The target is an HTH gntR-type domain-containing protein from Acidobacteriota.

Target sequence: MTQPPRIQIDLGSATPVNRQIVDQLRTRLVEGTLAPGAVLPSVRRLAVDLGVHFNTVADAYRTLANEGWLDVAQGRSVRVVERAVPAAGPEARDLFRQRLRQLVAEARAAGMSPAILSRELAALAERMKS

Starting minibinder sequence: MRLYERFERLDDDEAWRFFKRLYRRTGDDDLVDRVMDRYAFKNYGYDPDDDEALDRILERYLPDYLRR

Predicted complex (target, then binder):
Amino acid sequence: MTQPPRIQIDLGSATPVNRQIVDQLRTRLVEGTLAPGAVLPSVRRLAVDLGVHFNTVADAYRTLANEGWLDVAQGRSVRVVERAVPAAGPEARDLFRQRLRQLVAEARAAGMSPAILSRELAALAERMKS
Amino acid sequence: MRLYERFERLDDDEAWRFFKRLYRRTGDDDLVDRVMDRYAFKNYGYDPDDDEALDRILERYLPDYLRR
């Protein structure tokens, strides 16, 4: 089976910890490093590993289950849904564009130059090819 | 009210105290993991047959002050 995910919590971030967990897990789910059928750590195990309260992990897992990524059926380990991820519909693509524009605007407002931002986005796109 | 129903109504602080006690009494990581996940996902995938197994665990380990 696959290895448990590695999550890095940034206590200095404005992003709440449960959102950080969701975002990092979602990234790995999308990139395929958390493959369909992979078993995730229990709520307790991940909470211990990250040094966070169990409800923070539970909230993150529930969010991903509501998004259709995780199967949290009682009596079994938490695992990645085994079916193929459906192709994104138009609404998912529109939401992605909206959120990306927000991030770009925030980065520009924080002083990140267009050249640096463009380079970072290109690097991310290149990693998606591996 | 069945014990699993009371268990599902515990607030997070009560539940946390129970999970710590359960580990102290049993030393059983797999059991505690399953019971914590059952609480965390009480509003999701639901198998009524698990309720009887959970009630047996709760009958043995849930302290009286949490049964009200």

All structures here, and all verdicts on whether binding rises, falls or holds, are computed rather than measured.

## Trial 1: Asp37Asn/Tyr44Val

Does Asp37Asn/Tyr44Val in the starting binder do anything to binding at all?

Prediction: Yes, it weakens it. In the parent sequence, the best design so far, Asp37 hydrogen-bonds to the backbone of target Val43, while Tyr44 lies against target Arg62, Ala65, Asn66 and Val72. Valine probably lacks tyrosine's reach, but the variant cannot be placed reliably on the target, and either mutation could be responsible.

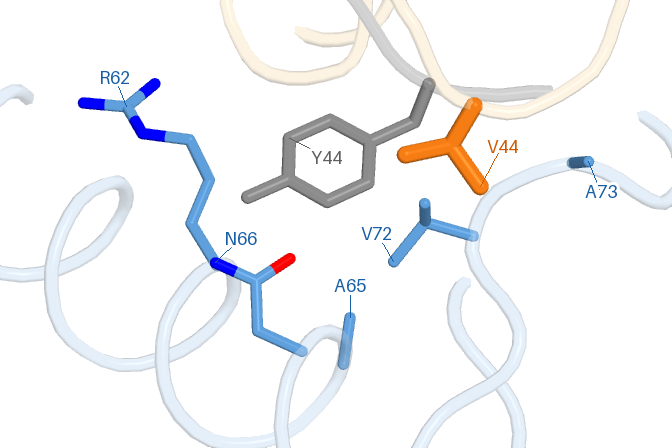
Tyr44Val near target Arg62, Ala65 and Asn66, with the old side chain gray, the new one orange and target residues blue. Only one of the repeated predictions is pictured each time, with dashes for its possible hydrogen bonds; a bond that most other predictions lack is treated as absent in the text.

## Trial 2: Phe41Met/Tyr46Leu

Will the target be bound less tightly after Phe41Met/Tyr46Leu?

Prediction: Yes, far less tightly. Phe41, on the binder's third helix, nestles among target Val43, Tyr61, Arg62, Val72 and Val78, whereas the binder's Tyr46 only grazes target Gln74. Losing the Phe41 ring seems the likelier cause, though no dependable model of the complex emerges.

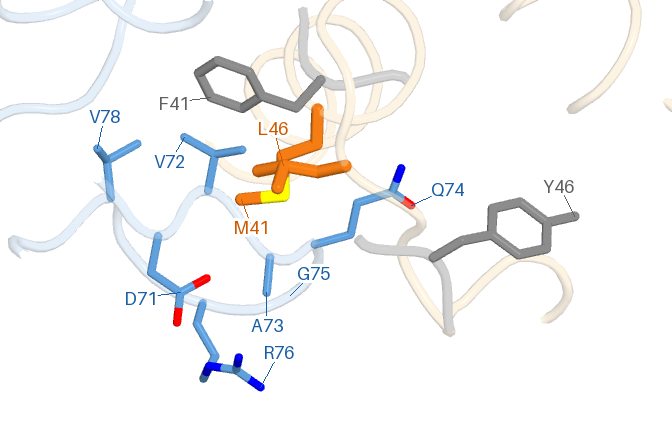
Phe41Met/Tyr46Leu overlaid on the parent's pose, near target Val72, Gln74 and Val78.

## Trial 3: Asp37Glu/Tyr65Phe

How does Asp37Glu/Tyr65Phe fare compared with the parent sequence?

Prediction: It fares worse. Glutamate keeps the charge of Asp37 but is longer, which may spoil the fit against target Ser42 and Val43. The binder's Tyr65 has no lasting target contact, yet could matter to the fold. The variant's placement is too uncertain to tell.

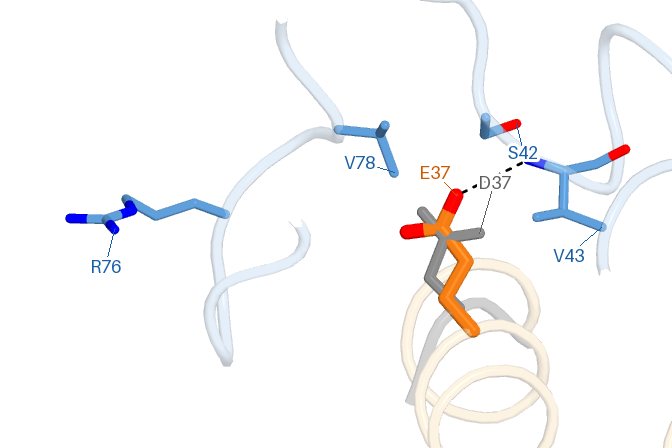
Asp37Glu beside target Ser42, Val43, Arg76 and Val78.

## Trial 4: Tyr4Arg/Asp37His

Does Tyr4Arg/Asp37His make any difference to binding?

Prediction: Yes, it strengthens it greatly. Where aspartate touched target Ser42 and Val43, histidine rests against target Val72, Arg76 and Ser77 and hydrogen-bonds to the Val72 backbone. A backbone hydrogen bond between binder Gly45 and target Gln74 is lost.

A flat, polar ring plausibly suits this target loop because it can both pack and hydrogen-bond. Position 4 makes no steady contact before or after, so His37 is the likelier contributor, though it is not tested alone. Both mutations enter the parent sequence.

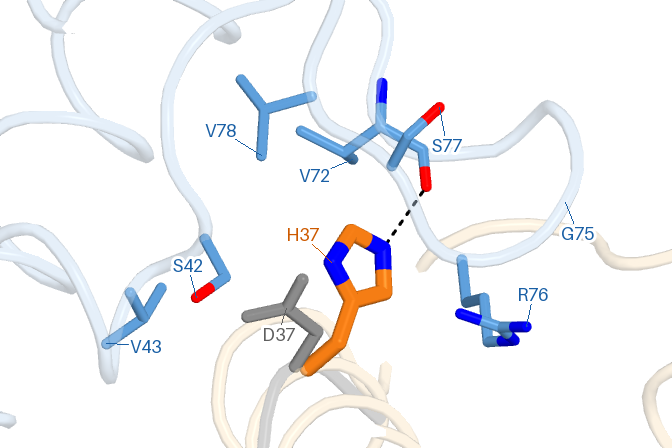
Asp37His among target Ser42, Val43, Val72, Arg76 and Ser77.

## Trial 5: Tyr46Phe

Will Tyr46Phe loosen the binder's hold on the target?

Prediction: No, it tightens it. Tyrosine at this loop position only brushes target Ala73, while phenylalanine settles against it. Removing the hydroxyl probably lets the ring sit more comfortably by alanine's nonpolar methyl group. The mutation is carried forward.

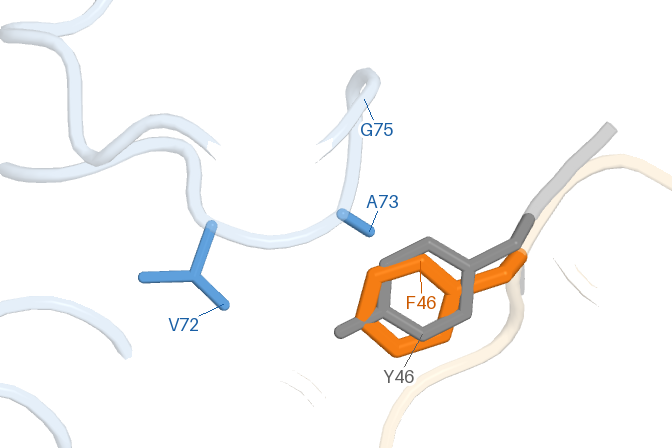
Tyr46Phe next to target Val72, Ala73 and Gly75.

## Trial 6: Tyr44Gln

How does Tyr44Gln compare with the parent sequence?

Prediction: It fares far worse. The binder's Tyr44 covers target Arg62, Ala65 and Val72 and hydrogen-bonds to Asn66. With glutamine, no convincing bound arrangement appears. Since glutamine can also form hydrogen bonds, the ring's breadth and reach are probably what is missed.

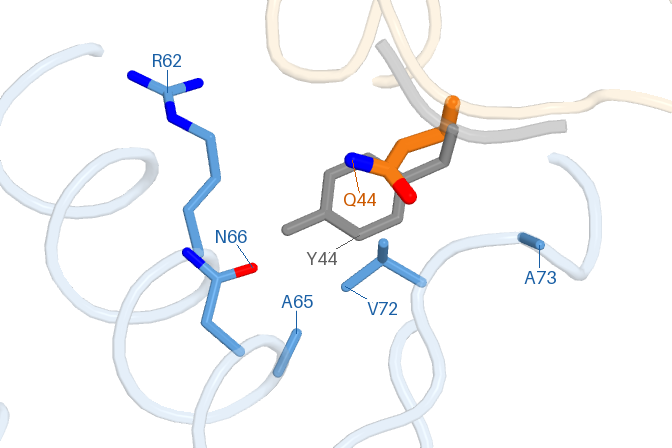
Tyr44Gln facing target Arg62, Ala65, Asn66 and Val72.

## Trial 7: Val32Ile/His37Arg/Ala40Leu/Phe41Arg

Does Val32Ile/His37Arg/Ala40Leu/Phe41Arg affect binding at all?

Prediction: Yes, it weakens it severely. All four sit on the binder's third helix, where Val32 touches target Arg44 and the Ala40 backbone bonds to target Arg62. The arginines replace well-packed rings and may be repelled by target Arg76 and Arg62, but without a trustworthy structure this remains a guess.

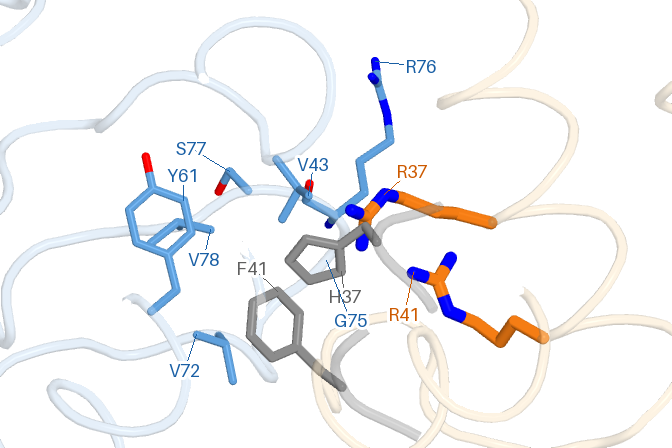
His37Arg/Phe41Arg overlaid on the parent's pose, near target Val43, Tyr61, Val72 and Arg76.

## Trial 8: Phe19Ala/Phe41Val/Tyr44Lys/Asp50Pro

Is the target held less tightly after Phe19Ala/Phe41Val/Tyr44Lys/Asp50Pro?

Prediction: Yes, much less tightly. The binder gives up the Phe19 ring that meets target Phe54, both rings beside target Arg62, and the aspartate that bonds to the backbone of target Gly75. The variant has no clear docking position, and the damage cannot be assigned to one mutation.

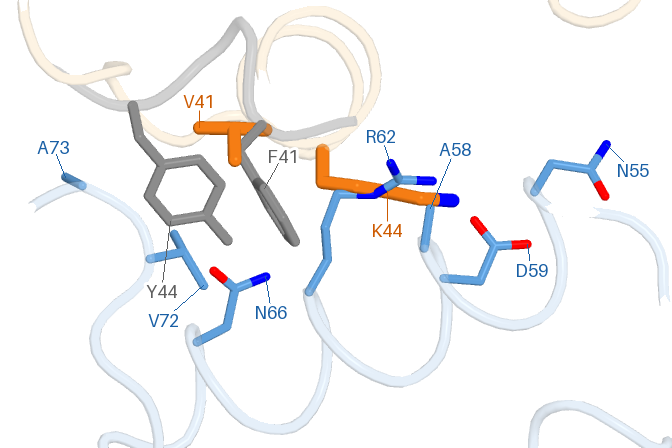
Phe41Val/Tyr44Lys overlaid on the parent's pose, near target Ala58, Arg62, Asn66 and Val72.

## Trial 9: Asp30Arg/Met36Gln/His37Asn/Tyr39Phe

How does Asp30Arg/Met36Gln/His37Asn/Tyr39Phe measure up to the parent sequence?

Prediction: It fares much worse. Binder Asp30 forms a salt bridge with target Arg76, which arginine would be expected to repel. The His37 ring goes too, and Met36 and Tyr39, both neighbors of target Phe54, are altered. Any of these could contribute, as the new contacts cannot be modelled reliably.

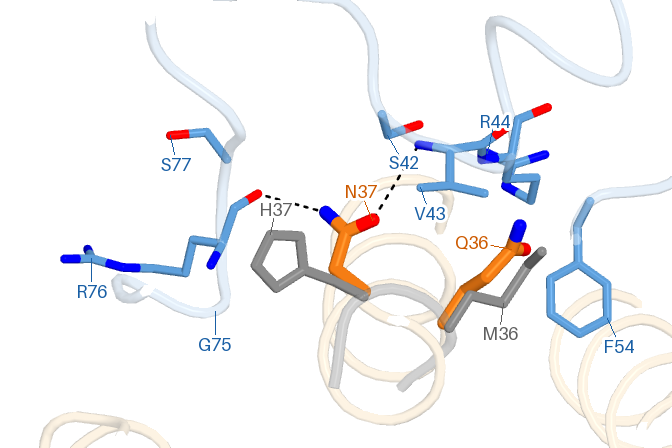
Met36Gln/His37Asn near target Arg44, Phe54, Arg76 and Ser77.

## Trial 10: Trp16Leu

Does Trp16Leu do anything to binding?

Prediction: Yes, it weakens it. Trp16, on the binder's second helix, leans on target Phe54. Leucine still reaches Phe54 and adds target His53, while binder Phe41 loses touch with target Val78. A broad aromatic surface may serve better here than a smaller side chain with an extra neighbor.

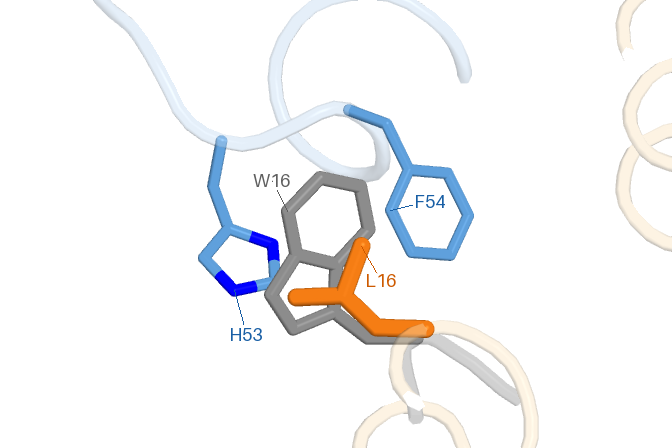
Trp16Leu beside target His53 and Phe54.

## Trial 11: Arg34Asp/Phe41Trp

Will binding be weaker after Arg34Asp/Phe41Trp?

Prediction: Yes, far weaker. Binder Arg34 lies close to the equally positive target Arg76, so aspartate looks electrostatically reasonable. Suspicion falls instead on tryptophan, which may be too bulky for the Phe41 pocket around target Val43 and Tyr61. No reliable complex is available to confirm that.

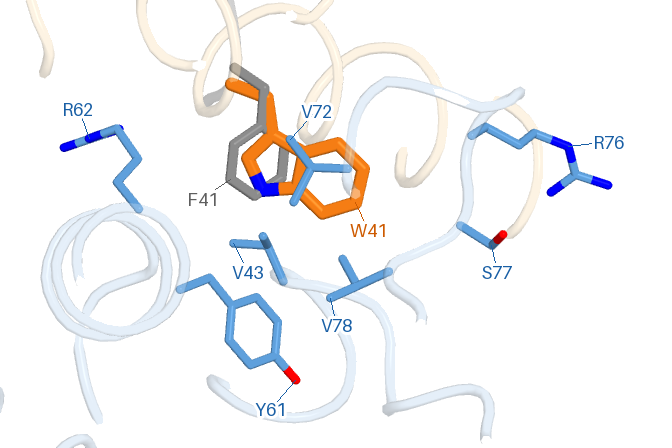
Phe41Trp overlaid on the parent's pose, among target Val43, Tyr61, Arg62 and Val72.

## Trial 12: Gly45Pro

Briefly, how does Gly45Pro fare against the parent sequence?

Prediction: It fares about equally. Glycine and proline alike only skim target Ala73. The binder's loop apparently tolerates a stiffer residue without profiting from it, and the parent sequence keeps glycine.

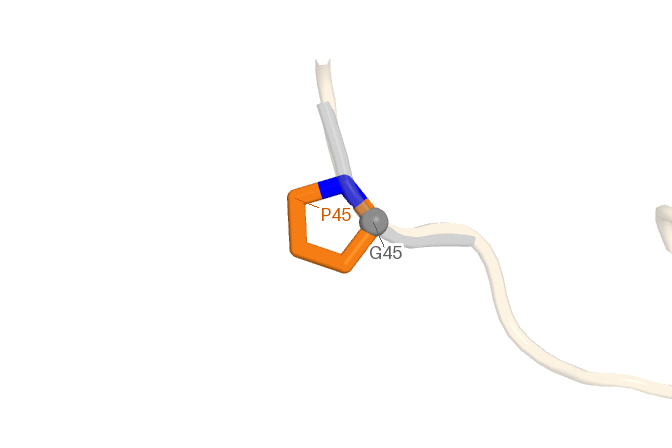
A close view of Gly45Pro in the binder.

## Trial 13: Met36Val

Does Met36Val change binding at all?

Prediction: Yes, it weakens it sharply. Methionine spans target Arg44 and Phe54, whereas the shorter valine touches target Val43 and Arg44. Binder Asp33 gains a hydrogen bond to target Ser42, and binder His37 gains one to the backbone of target Gly75. These do not compensate, perhaps because losing the Phe54 contact is costly in this parent sequence.

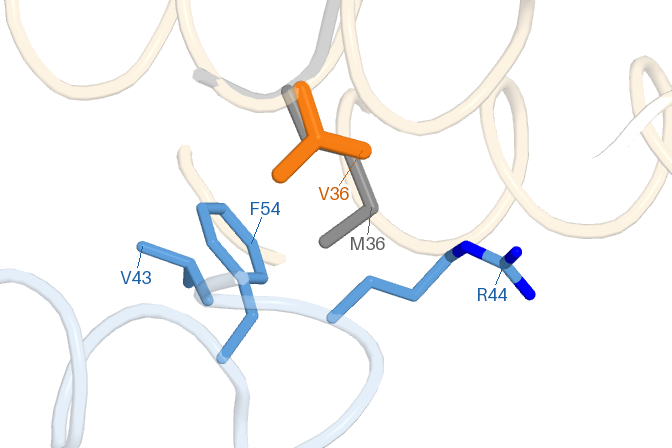
Met36Val among target Val43, Arg44 and Phe54.

## Trial 14: Met36Val/Gly45Pro/Asp47Ser/Leu62Phe

Will the target be bound less tightly after Met36Val/Gly45Pro/Asp47Ser/Leu62Phe?

Prediction: No, more tightly. Val36 again trades target Phe54 for Val43, and binder Asp33 again bonds to target Ser42. Pro45 hardly meets target Ala73, and positions 47 and 62 have no persistent target contact before or after.

The contacts do not explain why a mutation that is harmful alone succeeds in this company. An effect on the binder's own shape is possible. All four mutations join the parent sequence.

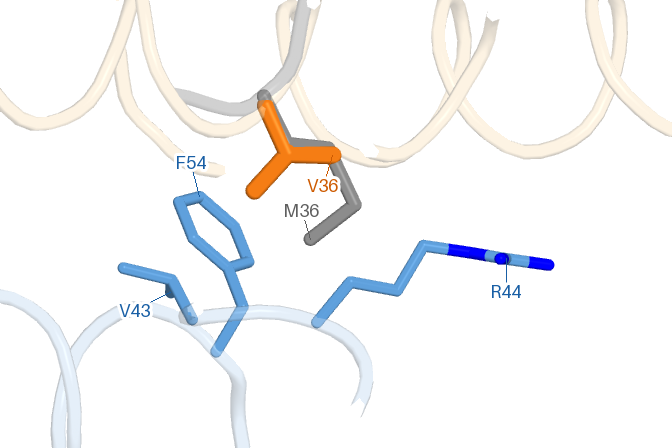
Met36Val in the combined variant, with target Val43, Arg44 and Phe54.

## Trial 15: Phe19Asp/Asp29Gln/Val32Thr/Arg34Asn

How does Phe19Asp/Asp29Gln/Val32Thr/Arg34Asn compare with the parent sequence?

Prediction: It fares far worse. A charge replaces the ring beside target Phe54. Target Arg44 loses its salt-bridge partner at binder position 29 and its nonpolar neighbor at 32, and the side chain against target Arg76 shortens. The losses probably add up, although how this variant would sit is unresolved.

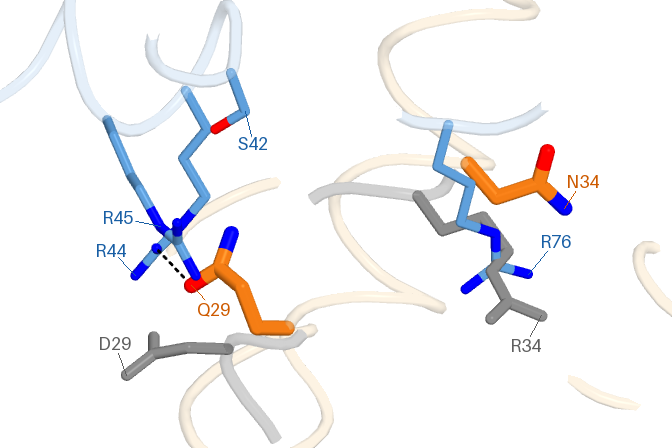
Asp29Gln/Arg34Asn near target Ser42, Arg44, Arg45 and Arg76.

## Trial 16: Arg34Asp/Ala40Val/Pro45Glu/Phe46Asp

Does Arg34Asp/Ala40Val/Pro45Glu/Phe46Asp have any effect on binding?

Prediction: Yes, it weakens it greatly. Asp34 gains a salt bridge to target Arg76, and Val40 adds packing against target Phe54 and Ala58. However, Glu45 has no steady contact, Asp46 merely grazes target Ala73 where phenylalanine covered both Val72 and Ala73, and binder Asp50 loses its bond to target Gly75. Placing acids beside a nonpolar patch may cost more than the new contacts return.

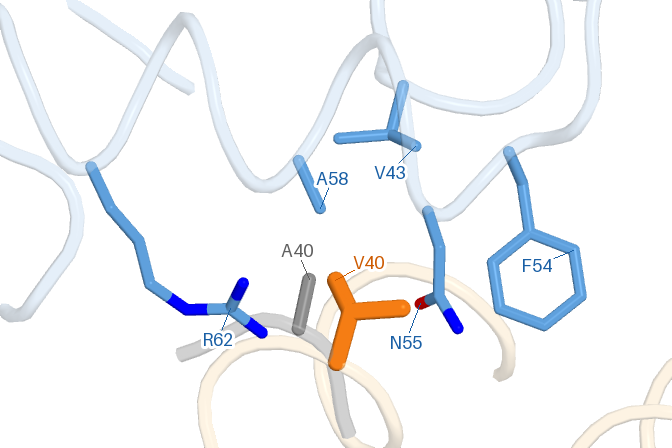
Ala40Val near target Phe54, Ala58 and Arg62.

## Trial 17: Val36Leu/Phe41Arg

Will the binder's grip be looser after Val36Leu/Phe41Arg?

Prediction: Yes, much looser. Leucine keeps a nonpolar residue at the position facing target Val43 and Arg44, but arginine brings a charge to the largely hydrophobic pocket that Phe41 fills. That is the more plausible culprit, though the variant yields no credible binding geometry.

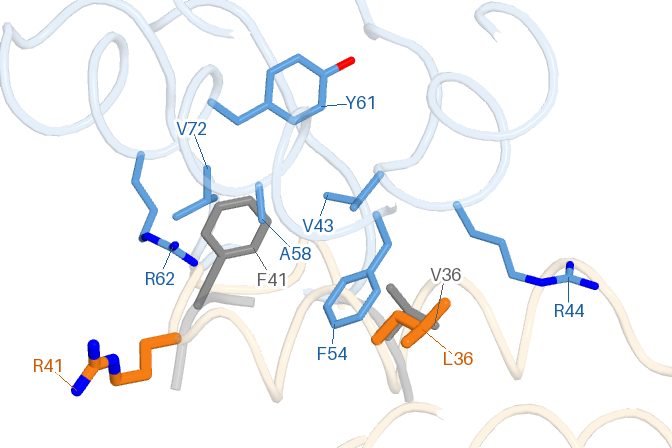
Val36Leu/Phe41Arg overlaid on the parent's pose, near target Val43, Arg44, Tyr61 and Arg62.

## Trial 18: Phe41Pro

How does Phe41Pro fare relative to the parent sequence?

Prediction: It fares far worse. The ring wedged among target Val43, Tyr61, Arg62, Val72 and Val78 is gone, and the binder can no longer be positioned with confidence. Proline also lacks the backbone NH that helices rely on, so both packing and helix shape may suffer.

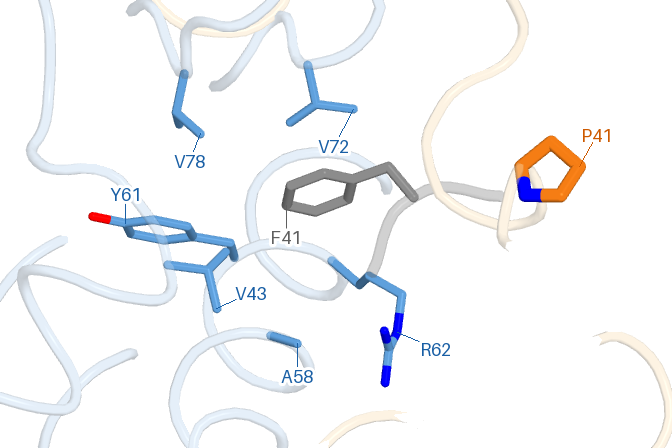
Phe41Pro overlaid on the parent's pose, among target Val43, Tyr61, Val72 and Val78.

## Trial 19: Phe46Tyr

Does Phe46Tyr alter binding at all?

Prediction: Yes, it weakens it. Tyrosine stays on target Ala73 but leaves Val72. Binder Tyr44 also loses target Ala65, and binder Asp50 its hydrogen bond to target Gly75. As in trial 5, the hydroxyl seems a poor match for this spot, so phenylalanine stays.

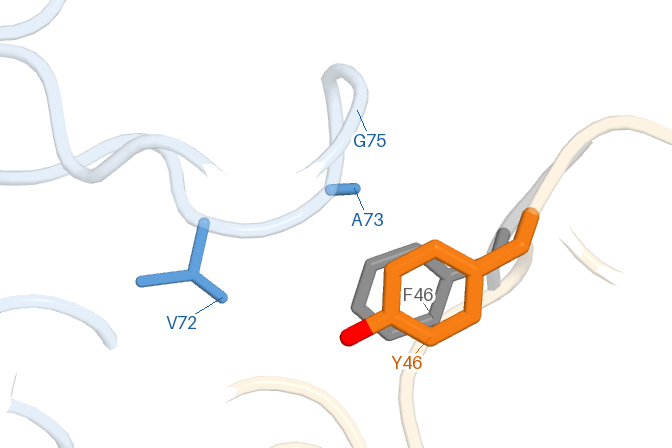
Phe46Tyr beside target Val72, Ala73 and Gly75.

## What this target wants

The best design carries Tyr4Arg/Met36Val/Asp37His/Gly45Pro/Tyr46Phe/Asp47Ser/Leu62Phe. It is predicted to bind far better than the starting binder, and its interface is modelled with confidence.

Final sequence: MRLRERFERLDDDEAWRFFKRLYRRTGDDDLVDRVVHRYAFKNYPFSPDDDEALDRILERYFPDYLRR

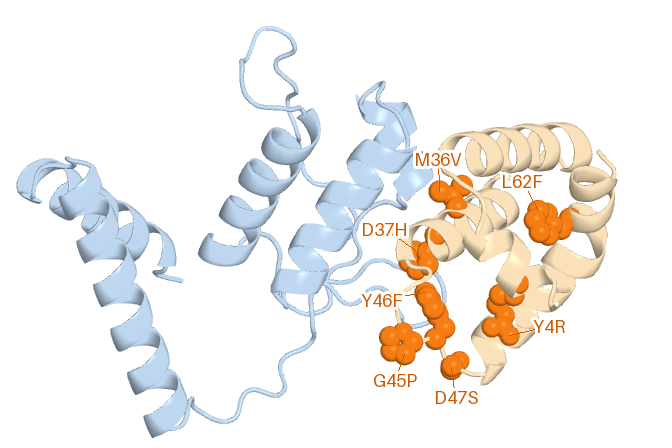
The whole final complex, with the target pale blue, the binder pale orange and side chains that differ from the start as orange spheres.

The predictions favor a cluster of binder rings around target Val72. Phe41 fills the pocket lined by target Val43, Tyr61 and Val78, and every variant that replaces it does far worse, although only proline is tried alone. Tyr44 combines broad packing with a hydrogen bond to target Asn66. At position 46, phenylalanine is preferred over tyrosine in both directions of the swap. At 37, histidine appears the best fit for the target's loop, though this position always changes alongside others.

Around that core, the modelled binder meets target Phe54 with the aromatic Trp16, Phe19 and Tyr39, and tryptophan is favored over leucine at 16. Its acidic Asp29 and Asp33 pair with target Arg44, while its Asp12 and Asp50 hydrogen-bond to target Asn55 and Gly75. Valine at binder position 36 is favored only with its companion mutations.

The predictions argue against shrinking the interface rings or swapping them for charged residues, and against proline at 41. They also caution against trading away packing for polar contacts: variants that gain a salt bridge or hydrogen bonds can still be predicted to bind much more weakly.